# Minibinder mutations against a DUF6924 domain-containing protein

The target is a DUF6924 domain-containing protein from Actinomycetes.

Target sequence: MNRIPSHDFPLAIRTDFSDDEAWDAFVAAMDEPDGGDDSVADVELFDDPAYRDLTSDELMQLLPEDYEDSFFVVVDGPALASPELPVLIVDLLHEPGRSFRVTAAELPEIEANLSISNMDFFDYADSVEEDGVFRGFPERGDASRALRGAGD

Starting binder: QPFPELPAEIFKLRRELLRLSKKKPKNKKKIKKEFEIIKEMKKEAETEEEFRELLNYVISVLEFFESQ

All structures and outcomes here are computed rather than measured, and real binding may differ.

## Binder helices 1 and 2

How would F35M change the interaction with the target?

Result: It is predicted to strengthen it greatly. Binder Phe35, in helix 2, rests against target Ile116 and Asn118. Methionine keeps both and adds Ser117, perhaps because a flexible chain follows this surface better than a rigid ring. Although binder Lys22 loses its hydrogen bond to target Ser39, this mutant becomes the parent sequence.

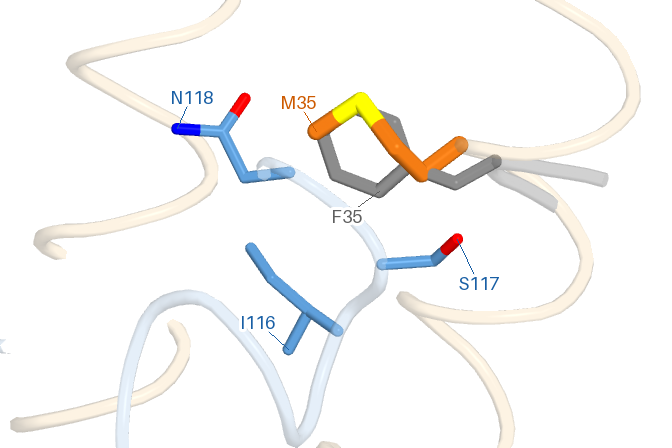
F35M, with the old side chain gray, the new one orange, and target Ile116, Ser117 and Asn118 blue. The close-ups each come from a single predicted structure, whose polar contacts are dashed; some don't hold up in repeat predictions, and the text doesn't count them.

Does R14M with K42L compromise binding?

Result: Yes, severely, by prediction. In the parent sequence, Arg14 in helix 1 hydrogen-bonds to target Asn118 and forms a salt bridge with Asp152, which binder Lys42 also touches. The mutant has no reliable placement. Removing two positive charges beside that aspartate may be why.

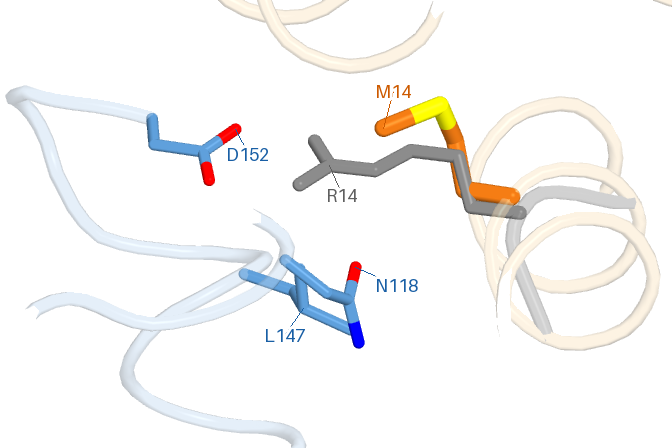
R14M overlaid on the parent's pose, near target Asn118, Leu147 and Asp152.

Is L18F with K29R predicted to improve on the parent sequence?

Result: No, they are roughly equal. Phe18, like leucine, touches target Ala112, Asn113 and Ile116. Arg29 keeps lysine's contacts with target Asp8, Glu68 and Asp69, adding a hydrogen bond to the His7 backbone and a salt bridge with Glu68. Binder Met35, however, loses target Asn118. Neither mutation is kept.

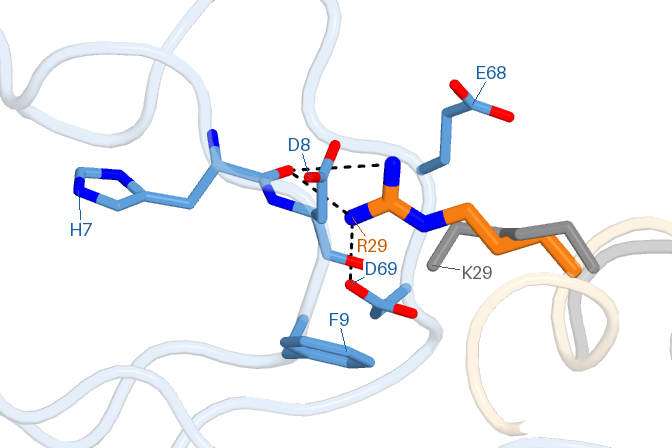
K29R beside target His7, Asp8, Glu68 and Asp69.

## Along helix 1

Is the L18M mutant an improvement for binding the target?

Result: No, it is predicted to be a large step backward. Met18 retains target Ala112 and Ile116 but loses Asn113. Binder Arg14 and Lys22 gain polar contacts, while Pro25, Lys28 and Lys29 each lose a contact. Leucine and phenylalanine may fill this spot more firmly than slender methionine.

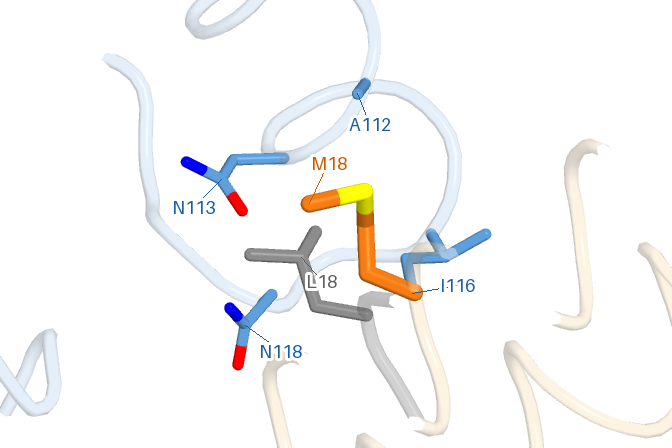
L18M beside target Ala112, Asn113 and Ile116.

Does R14K with I31V push affinity up or down?

Result: Far down, in the prediction. Lys14 only grazes target Asn118 and Ala146, losing arginine's hydrogen bond and salt bridge. Val31 still touches target Ile116, but the binder shifts and its Lys29 stops packing against target Glu68. Lysine may lack arginine's reach and bonding geometry, though the smaller valine could contribute.

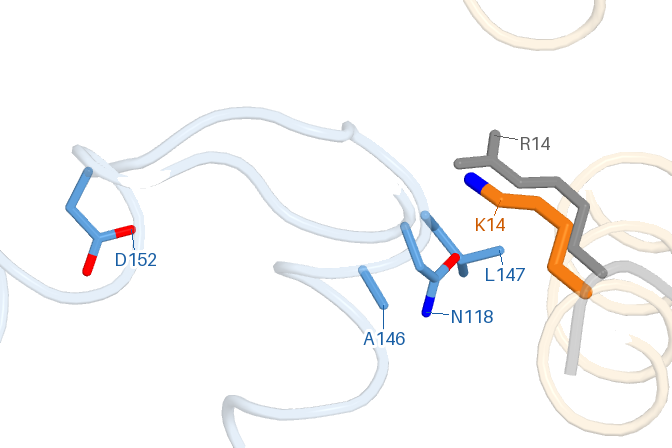
R14K near target Asn118, Ala146 and Asp152.

How would F11L with K43E change the interaction?

Result: It likely wouldn't change predicted binding. Leu11 lies against target Leu147 as phenylalanine does, so a ring seems unnecessary. Binder position 43, in helix 2, has no lasting contact with either charge. Binder Arg14 gains a hydrogen bond to the target's Asn118 backbone, but the parent sequence stays.

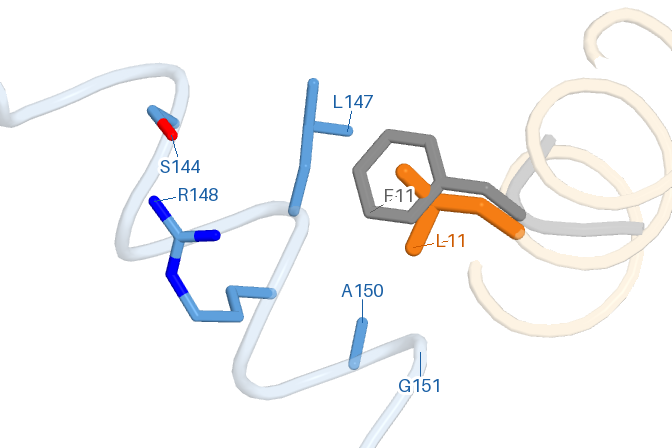
F11L near target Ser144, Leu147 and Arg148.

Does F11Y compromise binding?

Result: No, predicted binding is intact. Tyr11 gives up the packing against target Leu147 and merely brushes Asp142, suggesting that this packing contributes little. The mutation is not kept.

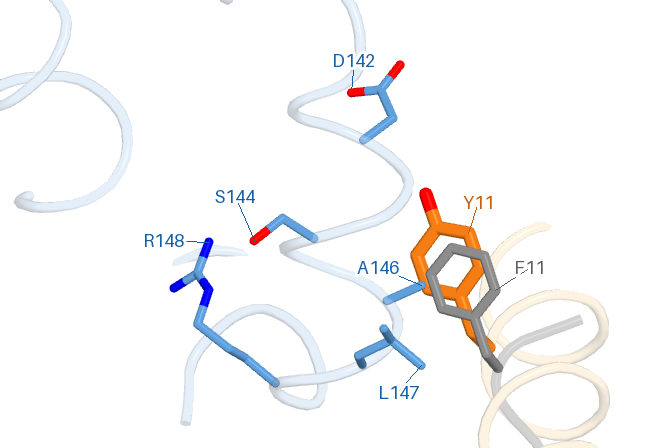
F11Y near target Asp142 and Leu147.

Is K22H predicted to improve on the parent sequence?

Result: No, it falls far behind. Binder Lys22 packs against target Ala112, and with histidine no dependable complex emerges. That one contact hardly explains the loss, but lysine's charge may suit the nearby acidic target residues better than mostly neutral histidine.

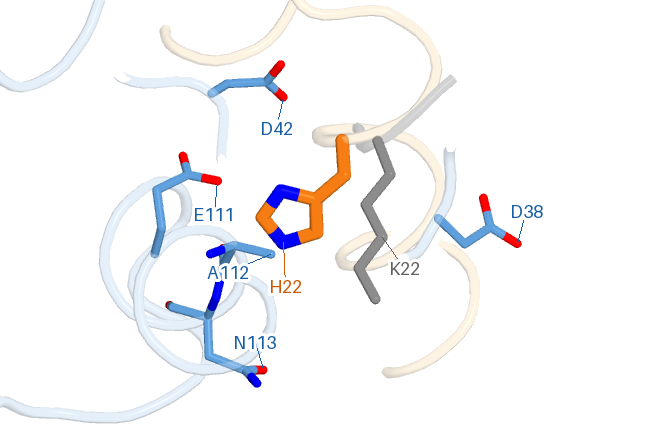
K22H overlaid on the parent's pose, near target Asp42, Glu111 and Ala112.

## The target's loops and the binder residues around them

Is R14F with K39L an improvement for binding the target?

Result: No, predicted binding is much worse, with no settled placement. Binder Lys39, in helix 2, hydrogen-bonds to target Ser117 and pairs with Asp120, while Arg14 holds target Asn118 and Asp152. Hydrophobic side chains cannot reproduce those bonds, though the two mutations' effects cannot be separated.

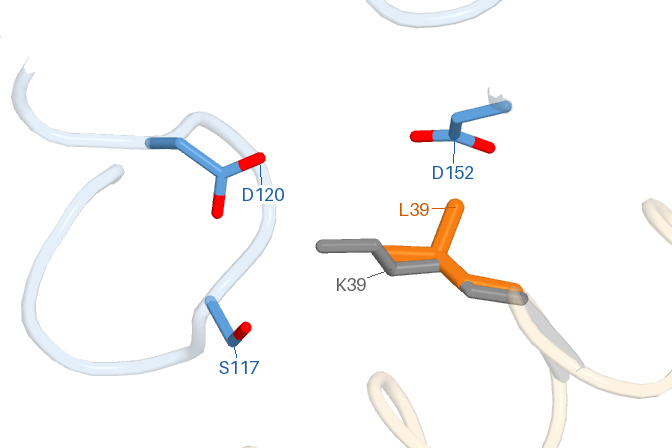
K39L overlaid on the parent's pose, near target Ser117, Asp120 and Asp152.

Does P25S push affinity up or down?

Result: Predicted affinity drops sharply. Binder Pro25, at the start of helix 2, packs against target Phe9 and Asp42, whereas serine makes no lasting contact. Binder Lys22 and Lys29 find new salt bridges, but Lys29 loses target Asp8 and Asp69, and Lys28 loses Ile116. Proline's rigid ring probably both supplies packing and positions its neighbors.

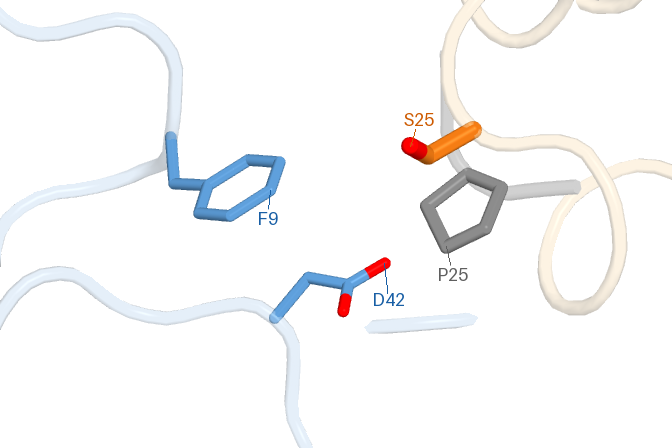
P25S beside target Phe9 and Asp42.

How would R14A change the interaction?

Result: It is predicted to weaken it greatly, leaving no trustworthy placement. Alanine cannot make arginine's bonds to target Asn118 and Asp152. This single mutation shows that losing Arg14 is enough, and could account for the earlier declines involving it.

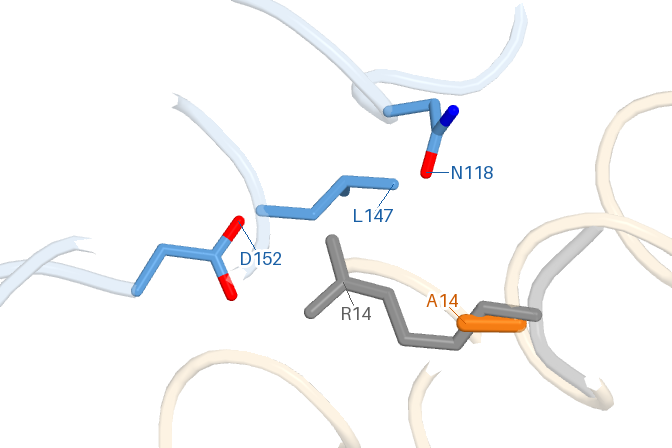
R14A overlaid on the parent's pose, near target Asn118 and Asp152.

Does R15E with Y57F compromise binding?

Result: It doesn't; it strengthens predicted binding. Binder Arg15, in helix 1, has no persistent contact, but Glu15 hydrogen-bonds to target Asn118 and forms a salt bridge with Arg145. Binder Arg14 and Lys42 gain hydrogen bonds to the target backbone at Asn118 and Ala150, respectively. Position 57, in helix 3, has no steady contact either way. The new charge pair is a plausible cause, though neither mutation is tested alone. Both enter the parent sequence.

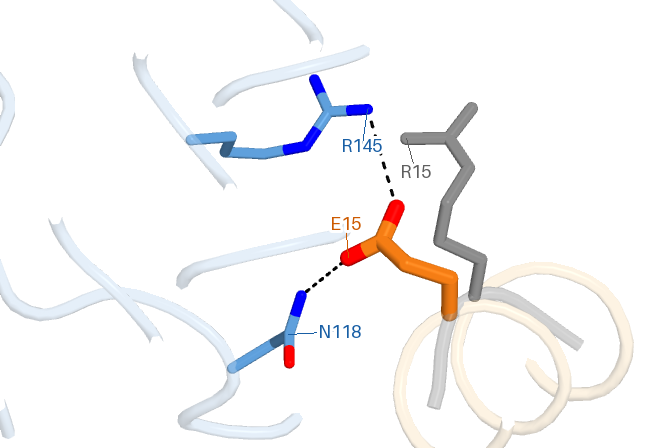
R15E beside target Asn118 and Arg145.

Is K29E predicted to improve on the parent sequence?

Result: No, it is a major step backward. Binder Lys29 hydrogen-bonds to the target's Asp8 backbone, touches Glu68 and pairs with Asp69. Glutamate loses all three and puts negative charge beside Glu68, probably causing repulsion. Binder Pro25 and Lys39 also lose contacts, despite gains at Lys22.

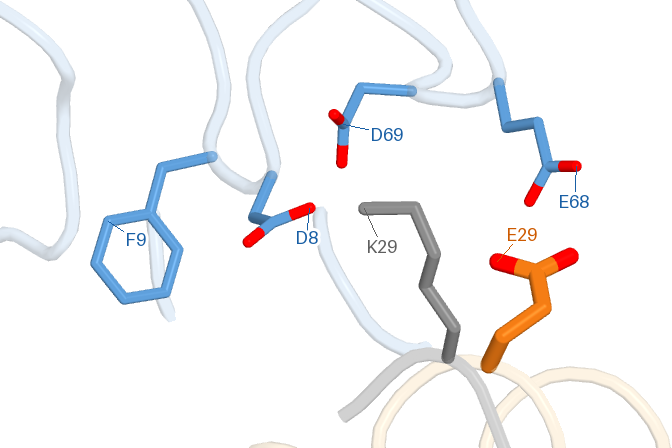
K29E beside target Asp8, Glu68 and Asp69.

## Around target Ala112 and Ile116, and the neighboring acidic loop

Is K28Q with K32L an improvement for binding the target?

Result: No, it is predicted to be far worse, with no convincing placement. Both helix 2 lysines lie against target Ile116. Lys28 also forms salt bridges with target Asp42 and Glu111, and Lys32 hydrogen-bonds to the Glu68 backbone. The lost charges probably matter, but either mutation could be responsible.

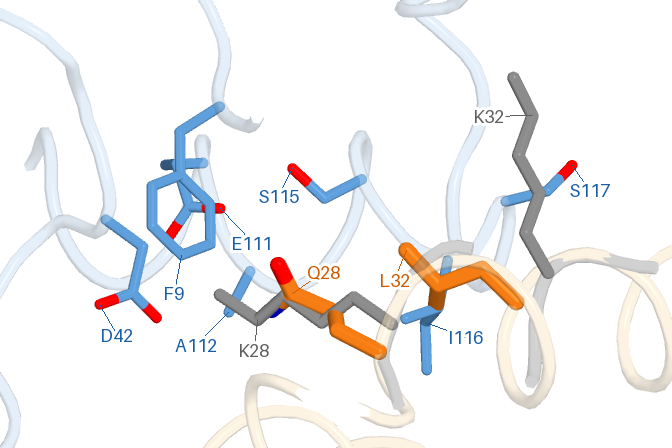
K28Q and K32L overlaid on the parent's pose, near target Asp42, Glu111 and Ile116.

Does K22L push affinity up or down?

Result: Steeply down, as modelled. Leu22 keeps target Ala112 and adds Ser39, yet three binder–target bonds disappear: Arg14 to Asp152, Glu15 to Asn118 and Lys29 to Asp8. As with histidine, losing positive charge near an acidic surface may unsettle the interface.

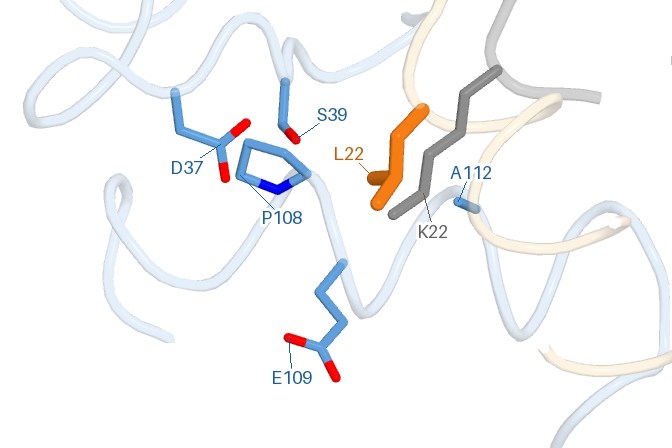
K22L near target Ser39, Glu109 and Ala112.

How would L17I change the interaction?

Result: Predicted binding would hardly change. Binder Leu17, in helix 1, only skims target Ile116, and isoleucine makes no regular contact, so little seems to be at stake. The parent sequence stays.

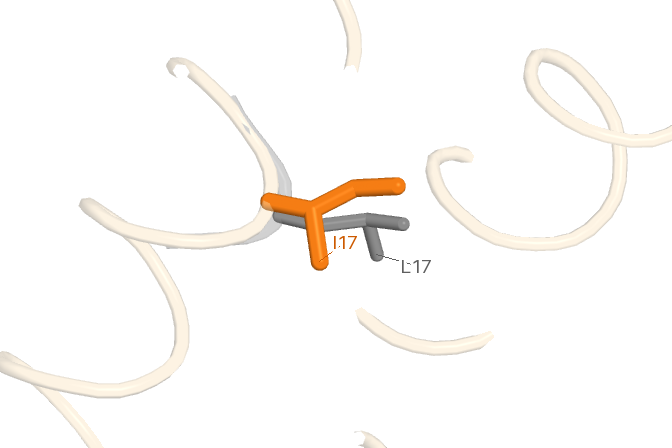
L17I, with no target residue close enough to draw.

Does R14F with K29F compromise binding?

Result: Yes, predicted binding suffers badly, and the placement becomes unreliable. Phenylalanine cannot replace Arg14's bonds to target Asn118 and Asp152, or Lys29's to Asp8 and Asp69. Since losing Arg14 alone is so costly, this says little about Phe29.

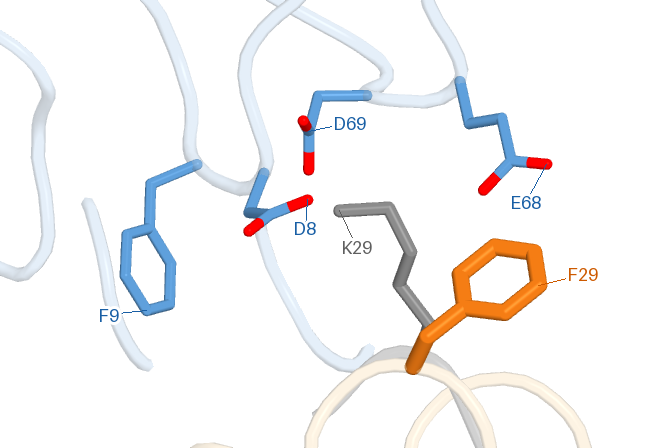
K29F overlaid on the parent's pose, near target Asp8, Glu68 and Asp69.

Is K32R predicted to improve on the parent sequence?

Result: No, it is on par. Arg32 keeps the hydrogen bond to the target's Glu68 backbone and the packing on Ile116, and adds Ser115, while binder Lys42 loses its hydrogen bond to target Ala150. Either long, positive side chain seems to fit. The mutation is not kept.

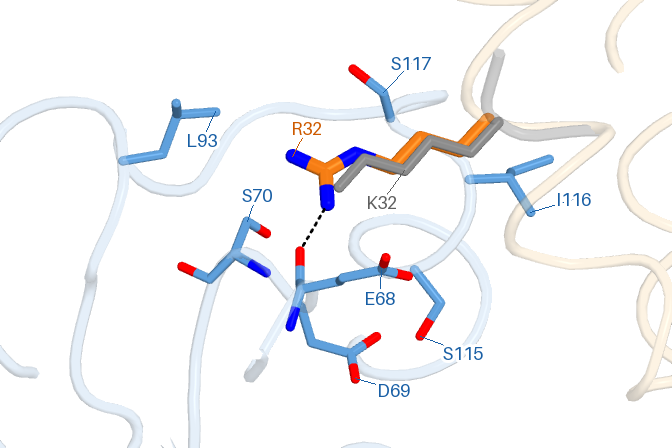
K32R beside target Glu68, Ser115 and Ile116.

## What this target wants from a binder

The best design carries F35M, R15E and Y57F, and is predicted to bind far better than the starting binder.

Final sequence: QPFPELPAEIFKLREELLRLSKKKPKNKKKIKKEMEIIKEMKKEAETEEEFRELLNFVISVLEFFESQ

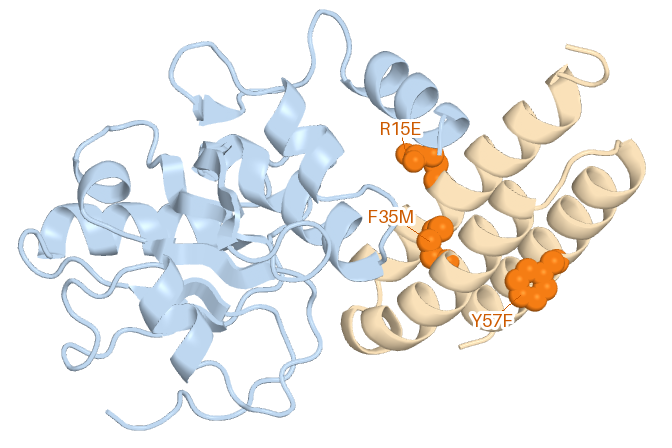
The final complex, with the target pale blue, the binder pale orange and the mutated side chains as orange spheres.

The predictions favor hydrophobic packing around target Ile116, from binder Leu18, Ile31 and Met35, with Pro25 against target Phe9 and Asp42. Methionine suits position 35 but not 18.

Around that packing, they favor positive charge facing the target's acids. Arg14, reaching target Asn118 and Asp152, and Lys22 and Lys29 have direct support from single mutations. Lys28, Lys32, Lys39 and Lys42 also make polar contacts, but lose their charges only in double mutants. Arginine appears acceptable at 32 and, in one double mutant, at 29. The local exception is target Arg145, which pairs with binder Glu15.

Binder positions 11, 17 and 43 tolerate the changes tried. The predictions advise against replacing Arg14 or Pro25, neutralizing Lys22, or placing an acid at position 29.